Notes on a nanobody against a glyoxalase/dioxygenase domain protein

The target is a glyoxalase/fosfomycin resistance/dioxygenase domain-containing protein from the Bacteroidota/Chlorobiota group, and the chain used here may be only one domain of it.

Target sequence: MESLSPNIFVKDINETIKFFHLLGFELVVTVPETGADLVWAMMAKGNVTMMFQTMASLGEELPDISRQDGASMLLYIKLKNIRAFFESVKDLVPVLKGLETTFYGATEFSIKDNNNYVLTFAEDE

The site is mostly a greasy strand surface: Val28, Val29, Val31, Val39, Trp40, Met42 and Met51, with Phe9 close by. Its rim is more polar. Glu33 lies in a loop on one side, and on another a short helix and loop run from Ala56 to Leu62, including the acidic Glu61. Asn7 and Gln53 add polar groups among the strands.

The binder is a nanobody of 124 residues, numbered sequentially along the chain rather than by an antibody scheme.

Starting sequence: QVQLVESGGGLVQAGGSLRLSCAASRRTDGDYWEAWFRQAPGKEREFVAKIGSESDKPTYGDSVKGRFTISRDKGKNTVYLQMDSLKPEDTAVYYCAALVLRRGGDLIGVDFYWGQGTQVTVSS

Predicted structure:
């Protein structure tokens, strides 16, 4: 195995791009390349890539995949300078759980994105 | 299967210019993009520039906008990054990447192909 890039299903790609831009992600690729009716996008920050695809474009494909917002998963994202990052986003996004130190020695906080996906950001001590 | 080879890196004084090249072993079918990324020591990999397959429309990262220019020579399967007004903070390993869209029914995926990187050092 060489890499992992989550492809999460969302209602509105443009709104999702706006949200992840607040988190410091940059837009890399869209489908279609031009125009407002996007069906897929890829954004990146550091070594982390995220892909977003409209639920509508999935159609009847993979009928066993959940169509519920946020699915039954949490994205755990490691980074450096978490306290500065938290200060930069805490007033811009819904914070589910503020900064705290866990029993396993990490500093973490959690947010909910605009599609109800939970993101936990962490830095090892 | 695409192999990418970067060239044109080196040492340059602040305010100077360099031109990076990325040669591809073949042109891929379907929708694809060619891009440059960079990584400085102790920092995250950073998006630099992308050129689209359909429009040849460039997109730039905020830190290089107005100073760098991406272009393509489809006849040579080569993408260029012209770097002007270089700053010490531009010091990094620069990676060429090719992004190829994959479709299975209505699903969209991306294959990444990475070059080995070329060092750019900007001295003050």
């Amino acid at each position: 195995m060489e890499s992992l890039s989550p492809n999460i299903f969302v209602k509105d790609i443009n709104e999702t791009i706006k949200f992840f831009h607040l988190l410091g992600f940059e837009l890399v690729v869209t489908v279609p390349e031009t125009g407002a009716d996007l069906v897929w996008a890829m954004m990146a920050k550091g070594n982390v890539t995220m892909m977003f695809q409209t639920m509508a474009s999935l159609g009847e494909e993979l009928p066993d995949i959940s169509r519920q917002d946020g699915a039954s998963m949490l994205l755990y994202i490691k980074l450096k300078n978490i306290r500065a990052f938290f200060e930069s986003v805490k007033d811009l996004v819904p914070v589910l759980k503020g900064l705290e130190t866990t029993f396993y020695g990490a500093t973490e906080f959690s947010i909910k994105d605009n599609n109800n996906y939970v993101l936990t950001f962490a830095e090892d001590e | 299967q695409v192999q990418l080879v970067e060239s044109g890196g080196g040492l340059v004084q602040a305010g100077g210019s360099l031109r990076l090249s990325c040669a591809a072993s073949r042109r891929t079918d379907g929708d694809y993009w060619e891009a440059w990324f960079r990584q400085a020591p102790g920092k995250e990999r950073e998006f630099v520039a992308k050129i689209g397959s359909e429009s040849d429309k460039p997109t730039y990262g905020d830190s290089v906008k107005g100073r760098f220019t991406i272009s393509r020579d489809k006849g040579k399967n080569t993408v260029y990054l012209q770097m002007d007004s270089l700053k010490p903070e531009d010091t990094a390993v620069y990676y060429c990447a090719a992004l190829v869209l994959r479709r299975g029914g209505d699903l969209i995926g991306v294959d990444f192909y990475w070059g080995q990187g070329t060092q750019v050092t900007v001295s003050s």

Structures and outcomes alike are computed by a structure prediction model, and no experiment has checked them. The model does not place the starting nanobody on the target with any confidence, so its contacts cannot be read. Each trial is compared with the working design, the best found up to that point.

Trial 1 makes two substitutions in CDR3, aspartate 106 to arginine and valine 110 to methionine. Together they are likely a large improvement, and both enter the working design. The binder now has a readable predicted position. Its Arg106 packs against target Ser57, Leu58 and Glu61, and its backbone hydrogen-bonds to Gln53 and Glu61. Met110 packs on Val29, Trp40 and Met42. A positive charge probably suits the surroundings of Glu61 better than a negative one, and methionine is at home on a greasy surface, but the pair leaves their shares unresolved.

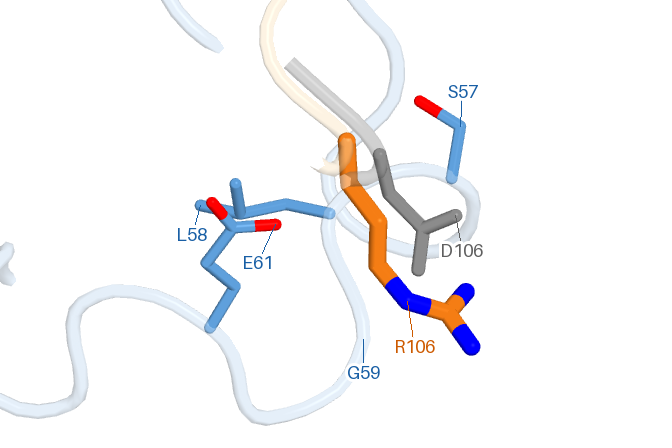
Close-up of aspartate 106 to arginine, with the old side chain gray, the new one orange, and target Ser57, Leu58, Gly59 and Glu61 blue. Each close-up shows one of several predicted models, with close polar atoms joined by dashes; a bond that most other predictions lack is treated as absent in the text.

Trial 2 substitutes leucine 99 to glutamine and leucine 107 to valine, both in CDR3. In this variant, predicted recognition of the target is much poorer, and the working design stands. Before the change, Leu99 has only slight contact with target Val28, Val29 and Met42, while Leu107 packs on Phe9. Afterwards the model has no reliable placement to examine. Putting a polar glutamine beside greasy residues may be part of the trouble, though valine 107 arrives at the same time.

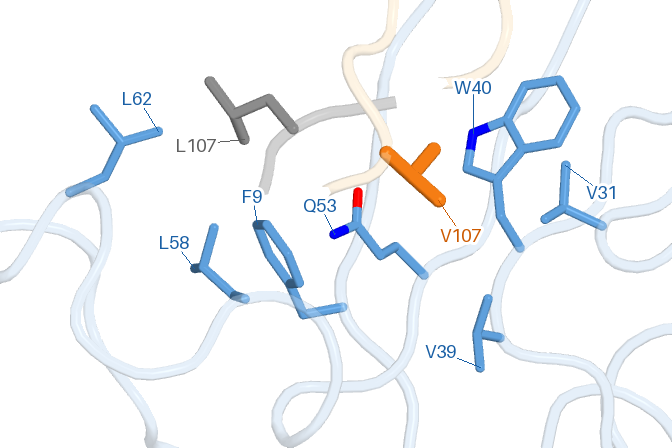
Close-up of leucine 107 to valine, with target Phe9, Val31, Val39, Trp40, Gln53, Leu58 and Leu62.

Trial 3 substitutes serine 55 to lysine in CDR2 and, again, leucine 107 to valine. For this variant, we'd expect binding to be on par with the working design's, which is kept. Ser55 gives up a hydrogen bond to target Glu33, and Lys55 finds no steady partner. Val107 exchanges packing on Phe9 for light touches on Asn7, Gln53, Leu58 and Leu62. The binder's Asp56 also moves against Glu33, bringing two negative charges together. Why these losses cost so little is not evident from the contacts. Since valine 107 is tolerated here, glutamine 99 becomes the likelier culprit in trial 2.

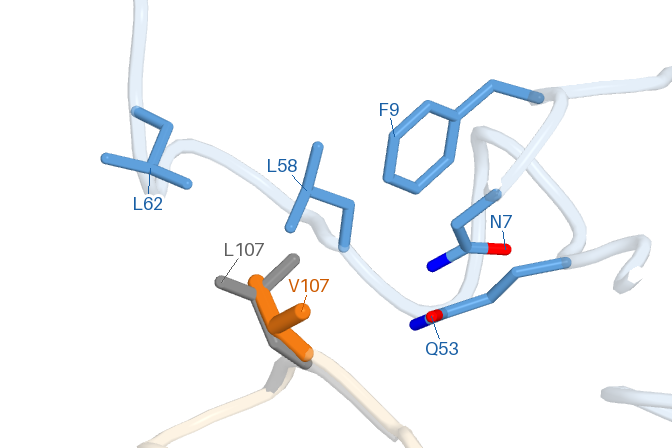
Close-up of leucine 107 to valine, with target Asn7, Phe9, Gln53, Leu58 and Leu62.

Trial 4 makes one substitution in CDR3, leucine 101 to isoleucine. Set against the working design, the variant is predicted to bind less well, and it is not carried forward. Both side chains pack on target Val31 and Trp40, so the listed contacts at this position do not account for the decline. Nearby, the binder's Glu54 comes close to the like-charged Glu33. The two residues are equally greasy, so the difference may lie in shape.

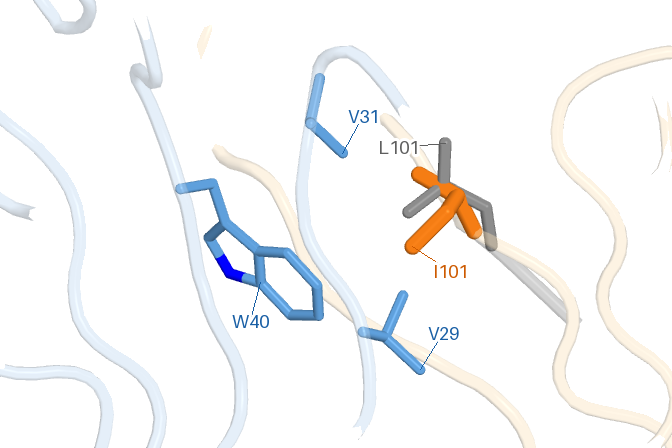
Close-up of leucine 101 to isoleucine, with target Val29, Val31 and Trp40.

Trial 5 substitutes lysine 57 to tyrosine in CDR2 and leucine 107 to threonine in CDR3. Binding-wise, the variant is predicted to be unchanged, and the working design stays as it was. Lys57 only brushes target Glu33 and Thr34, and Tyr57 only brushes Glu33. Thr107 loses the packing on Phe9 and lightly touches Gln53, Leu58, Glu61 and Leu62 instead. Position 57 probably matters little because its contact is so slight.

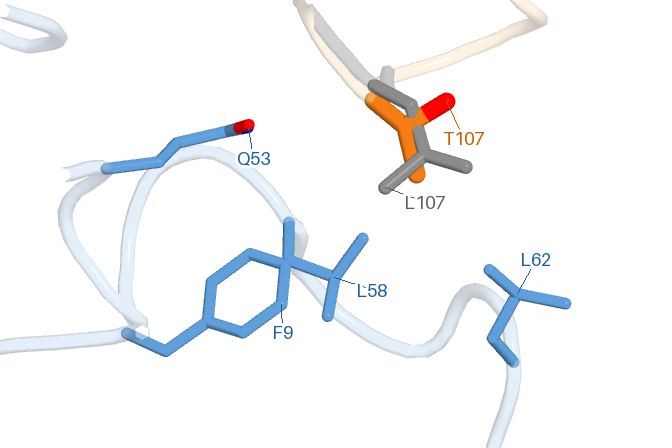
Close-up of leucine 107 to threonine, with target Phe9, Gln53, Leu58 and Leu62.

In trial 6 a single change is made to the binder's CDR3: glycine 109 to threonine. The predicted outcome for binding is an improvement, and threonine 109 joins the working design. Gly109 lightly touches target Trp40 and Met51; Thr109 keeps both and adds a light touch on Asn7. The gain comes even though Glu54 again sits near Glu33. A small side chain where there was none may fill space beside the strands, and threonine should also make the loop less flexible than glycine does.

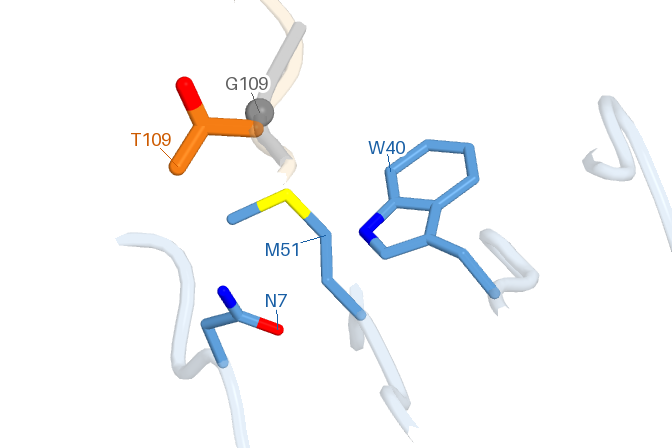
Close-up of glycine 109 to threonine, with target Asn7, Trp40 and Met51.

Trial 7 substitutes arginine 103 to histidine and arginine 106 to glutamate, both in CDR3. The pair is likely a major setback, and neither is kept. His103 loses a slight contact with target Val31. Glu106 retains the backbone hydrogen bonds to Gln53 and Glu61 and still packs on Leu58 and Glu61, but no longer on Ser57. A negative side chain against the negative Glu61 is a plausible reason for the drop, although histidine 103 may contribute.

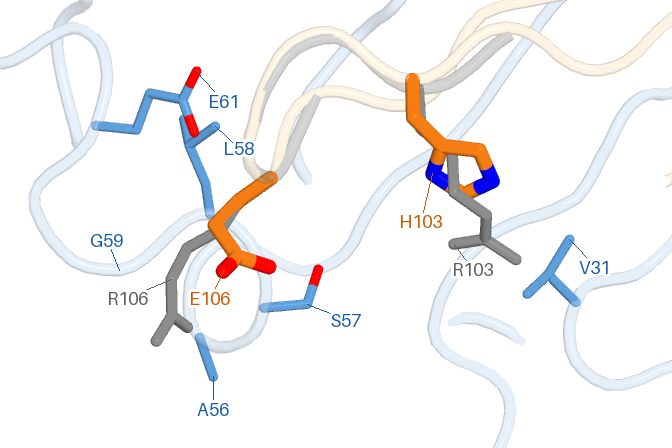
Close-up of arginine 106 to glutamate and arginine 103 to histidine, with target Val31, Ala56, Ser57, Leu58, Gly59 and Glu61.

Trial 8 substitutes lysine 57 to isoleucine in CDR2. In this variant, predicted recognition of the target is intact but no better, so the working design is retained. Lys57 has no steady contact with the target, and Ile57 does little more than graze Glu33 and Thr34. Elsewhere, Lys50 packs on Val29 and the crowding between Glu54 and Glu33 disappears. A residue so loosely engaged can probably change character without much effect.

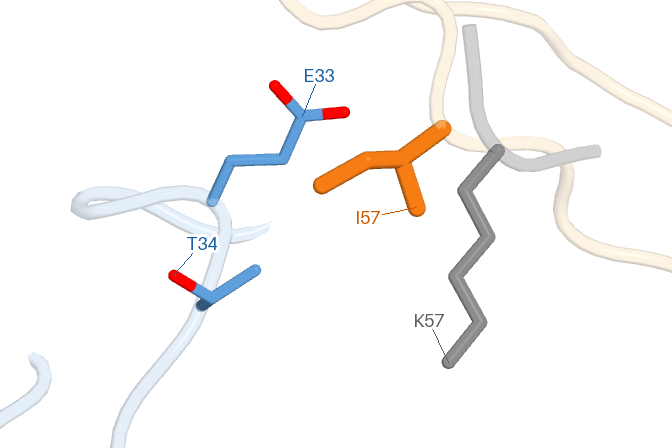
Close-up of lysine 57 to isoleucine, with target Glu33 and Thr34.

Trial 9 substitutes glycine 105 to proline in CDR3. We'd expect binding to be much weaker than the working design's, and the change is dropped. Position 105 itself only grazes target Glu61 before and after. The visible difference is next door: Arg106 loses its packing on Ser57 and its backbone hydrogen bond to Glu61, gaining only packing on Leu62. Proline is far more rigid than glycine, which may keep the loop from holding Arg106 in place.

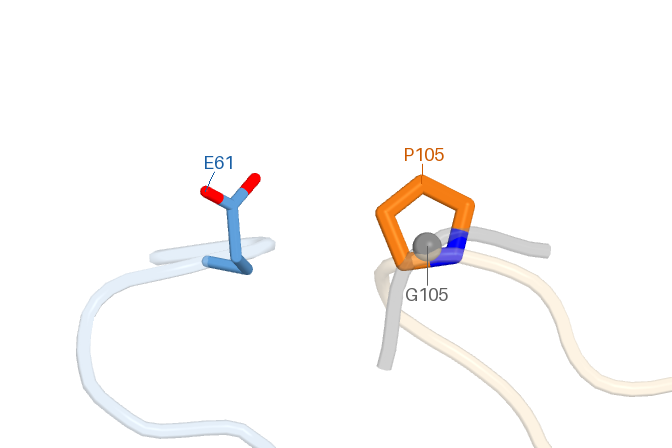
Close-up of glycine 105 to proline, with target Glu61.

Trial 10 substitutes arginine 106 to glycine and isoleucine 108 to leucine in CDR3. Set against the working design, the variant is predicted to be inferior, and it goes no further. Leu108 reproduces the contacts of Ile108, with backbone hydrogen bonds to target Asn7, Trp40 and Gln53 and packing on the latter two. Gly106 keeps only the backbone bond to Gln53; the packing on Ser57, Leu58 and Glu61 is gone. Losing the large, charged side chain is the more visible change, but the two substitutions are not separated.

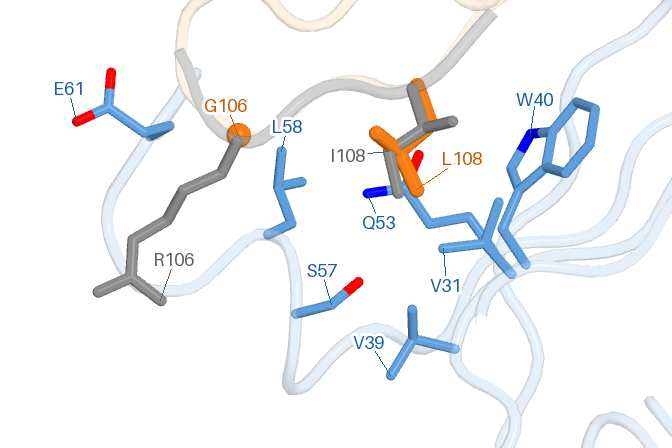
Close-up of isoleucine 108 to leucine and arginine 106 to glycine, with target Val31, Val39, Trp40, Gln53, Ser57, Leu58 and Glu61.

Trial 11 substitutes glycine 105 to asparagine and phenylalanine 112 to leucine, both in CDR3. Binding-wise, the variant is predicted to be impaired, and the working design does not change. Asn105 packs on target Glu61, more than Gly105 managed, while Leu112 packs on Met42 just as Phe112 did. Yet Arg106 again loses Ser57 and the backbone bond to Glu61, as it did with proline 105. The neighboring glycine may be what lets Arg106 settle, though leucine 112 could also play a part.

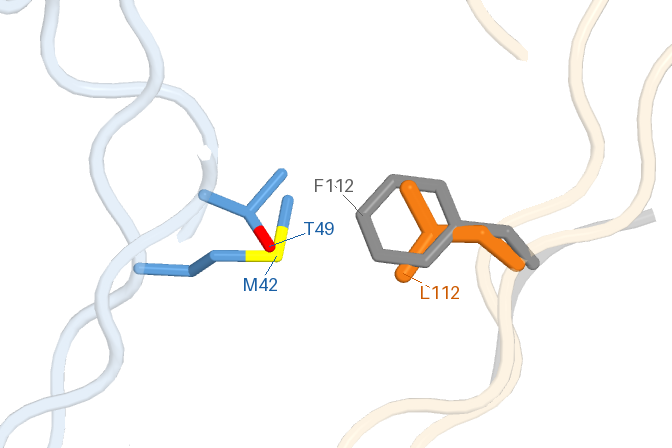
Close-up of phenylalanine 112 to leucine, with target Met42 and Thr49.

In trial 12 two changes are made to the binder: tryptophan 33 to methionine in CDR1 and arginine 106 to valine in CDR3. The predicted outcome for binding is a decline, and both are set aside. Trp33 packs on target Val29 and Glu33 and hydrogen-bonds to Glu33; Met33 keeps only Val29. The binder's Ser53 picks up hydrogen bonds to Glu33, evidently without making up the difference. Val106 still packs on Leu58 and Glu61 but loses Ser57 and the backbone bond to Glu61. Methionine cannot replace tryptophan's hydrogen bond, nor valine arginine's charge, and either loss could matter.

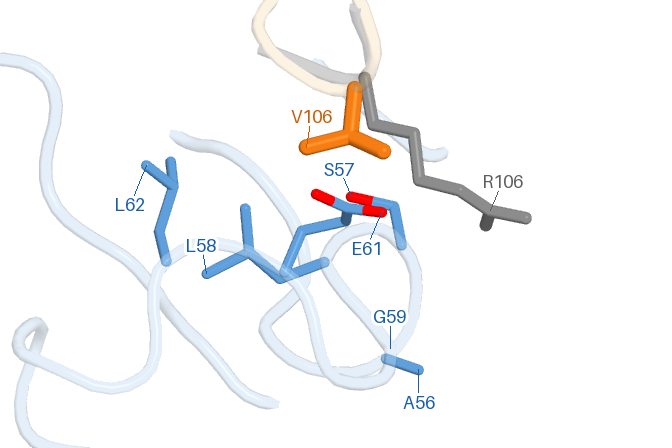
Close-up of arginine 106 to valine, with target Ala56, Ser57, Leu58, Gly59, Glu61 and Leu62.

Trial 13 substitutes leucine 101 to phenylalanine in CDR3. The change is likely a setback, and leucine stays in the working design. Phe101 packs on target Val31 and Trp40, the same pair Leu101 uses, and the like-charge approach of Glu54 to Glu33 is relieved. The contacts therefore offer no explanation. With isoleucine also predicted worse here, the position seems sensitive to the size and shape of a greasy side chain, not just to its greasiness.

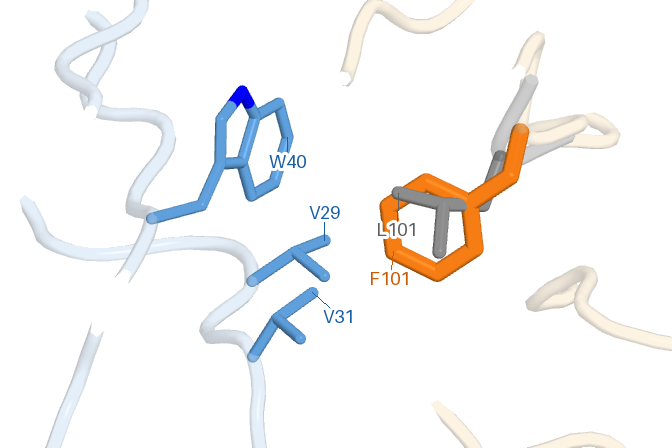
Close-up of leucine 101 to phenylalanine, with target Val29, Val31 and Trp40.

Trial 14 substitutes glutamate 54 to asparagine in CDR2 and isoleucine 108 to tyrosine in CDR3. In this variant, predicted recognition of the target is poorer, and the working design is unaltered. Asn54 removes a negative charge from the neighborhood of target Glu33 but makes no steady contact of its own. Tyr108 packs more widely, on Val31, Val39, Trp40 and Gln53, but keeps only one of three backbone hydrogen bonds, the one to Gln53. The bulkier side chain may disturb the loop's backbone, though asparagine 54 is not ruled out as a cause.

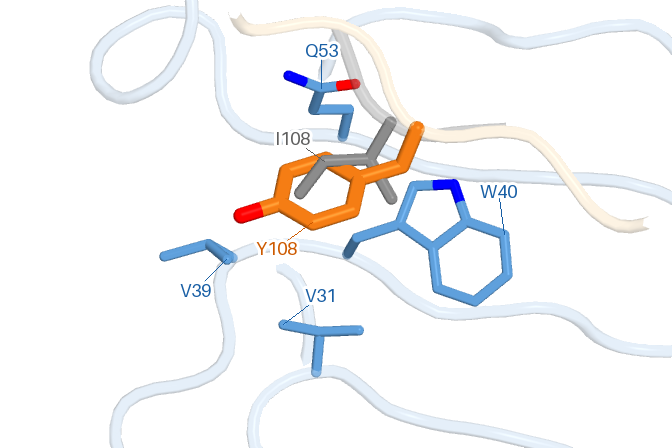
Close-up of isoleucine 108 to tyrosine, with target Val31, Val39, Trp40 and Gln53.

Trial 15 substitutes glycine 104 to histidine and phenylalanine 112 to methionine, both in CDR3. For this variant, we'd expect binding to be stronger than the working design's, and both substitutions are adopted. His104 touches target Glu61 as lightly as Gly104 did, and Met112 packs on Met42 as Phe112 did. The contacts do not reveal the source of the gain. Methionine's flexible, greasy chain may fit well against Met42, but histidine 104 could equally be responsible.

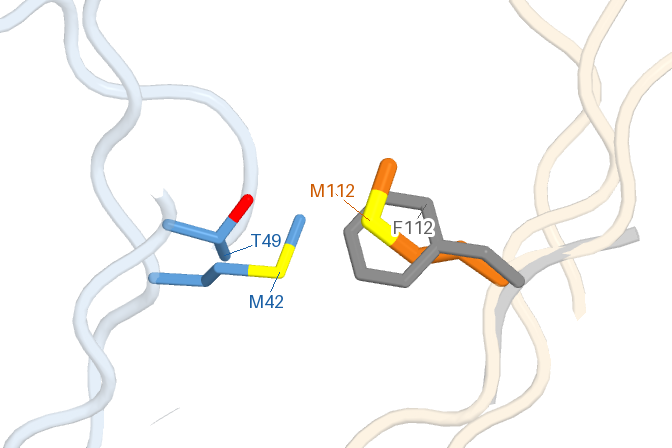
Close-up of phenylalanine 112 to methionine, with target Met42 and Thr49.

Trial 16 substitutes threonine 109 to asparagine in CDR3. Set against the working design, the variant is predicted to be indistinguishable in binding, so threonine remains. Asn109 keeps the packing on target Met51 and adds a hydrogen bond to Asn7. Lys50 also packs on Val29, and Arg106 on Gly59. These additions bring no predicted gain; perhaps the new polar contact merely offsets what threonine already provides.

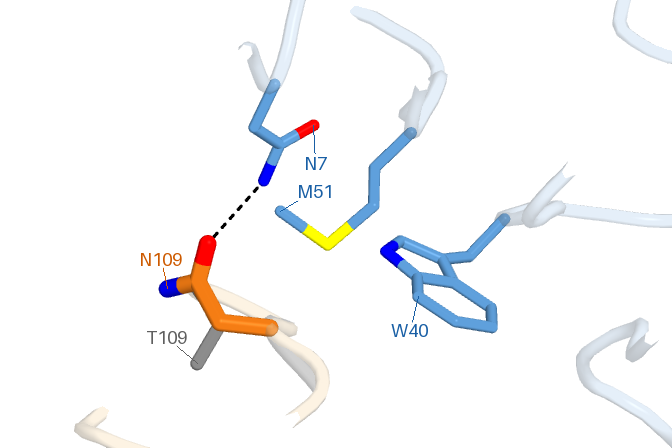
Close-up of threonine 109 to asparagine, with target Asn7, Trp40 and Met51.

The best design is therefore the one reached in trial 15, which differs from the start by arginine 106, methionine 110, threonine 109, histidine 104 and methionine 112. It is predicted to be far better than the starting nanobody, with moderate confidence in the modelled interface.

Best design: QVQLVESGGGLVQAGGSLRLSCAASRRTDGDYWEAWFRQAPGKEREFVAKIGSESDKPTYGDSVKGRFTISRDKGKNTVYLQMDSLKPEDTAVYYCAALVLRRHGRLITMDMYWGQGTQVTVSS

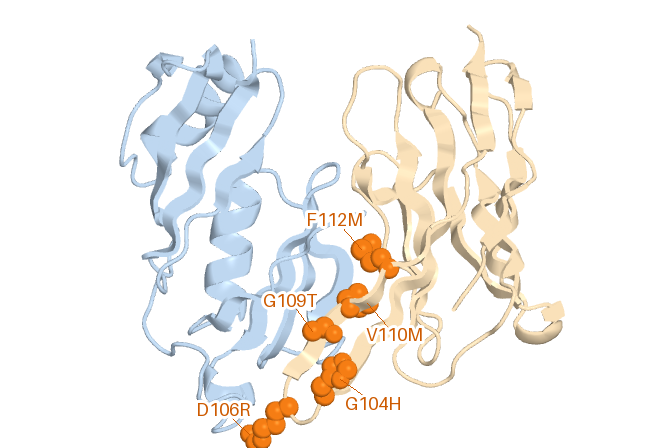
The whole complex, target pale blue and binder pale orange, with the side chains that differ from the start shown as orange spheres.

Taken together, the predictions favor a binder that lays a greasy CDR3 across the target's strands and places a positive charge at its acidic rim. Position 101 wants leucine: isoleucine and phenylalanine, each tested alone, are both predicted worse. Methionine at 110 and 112 suits the surface around Trp40 and Met42, though each arrived with a partner. Isoleucine 108 packs on Trp40 and Gln53 while its backbone bonds to the strands; leucine and tyrosine there appeared only in weaker pairs.

Position 106 favors arginine, near Ser57, Leu58 and Glu61. Glutamate, glycine and valine all accompanied predicted losses, always beside another change. Glycine 105 is best left alone, since proline by itself is strongly unfavorable and asparagine fared poorly in a pair. Position 109 gains from a small side chain, with threonine and asparagine about equal.

Toward Glu33, tryptophan 33 is worth keeping, with the caution that its replacement was never tried alone. Positions 57 and 107 look forgiving, and serine 55 may be too. What to avoid is a negative charge facing Glu61, a rigid residue before Arg106 and, more tentatively, a polar side chain at position 99.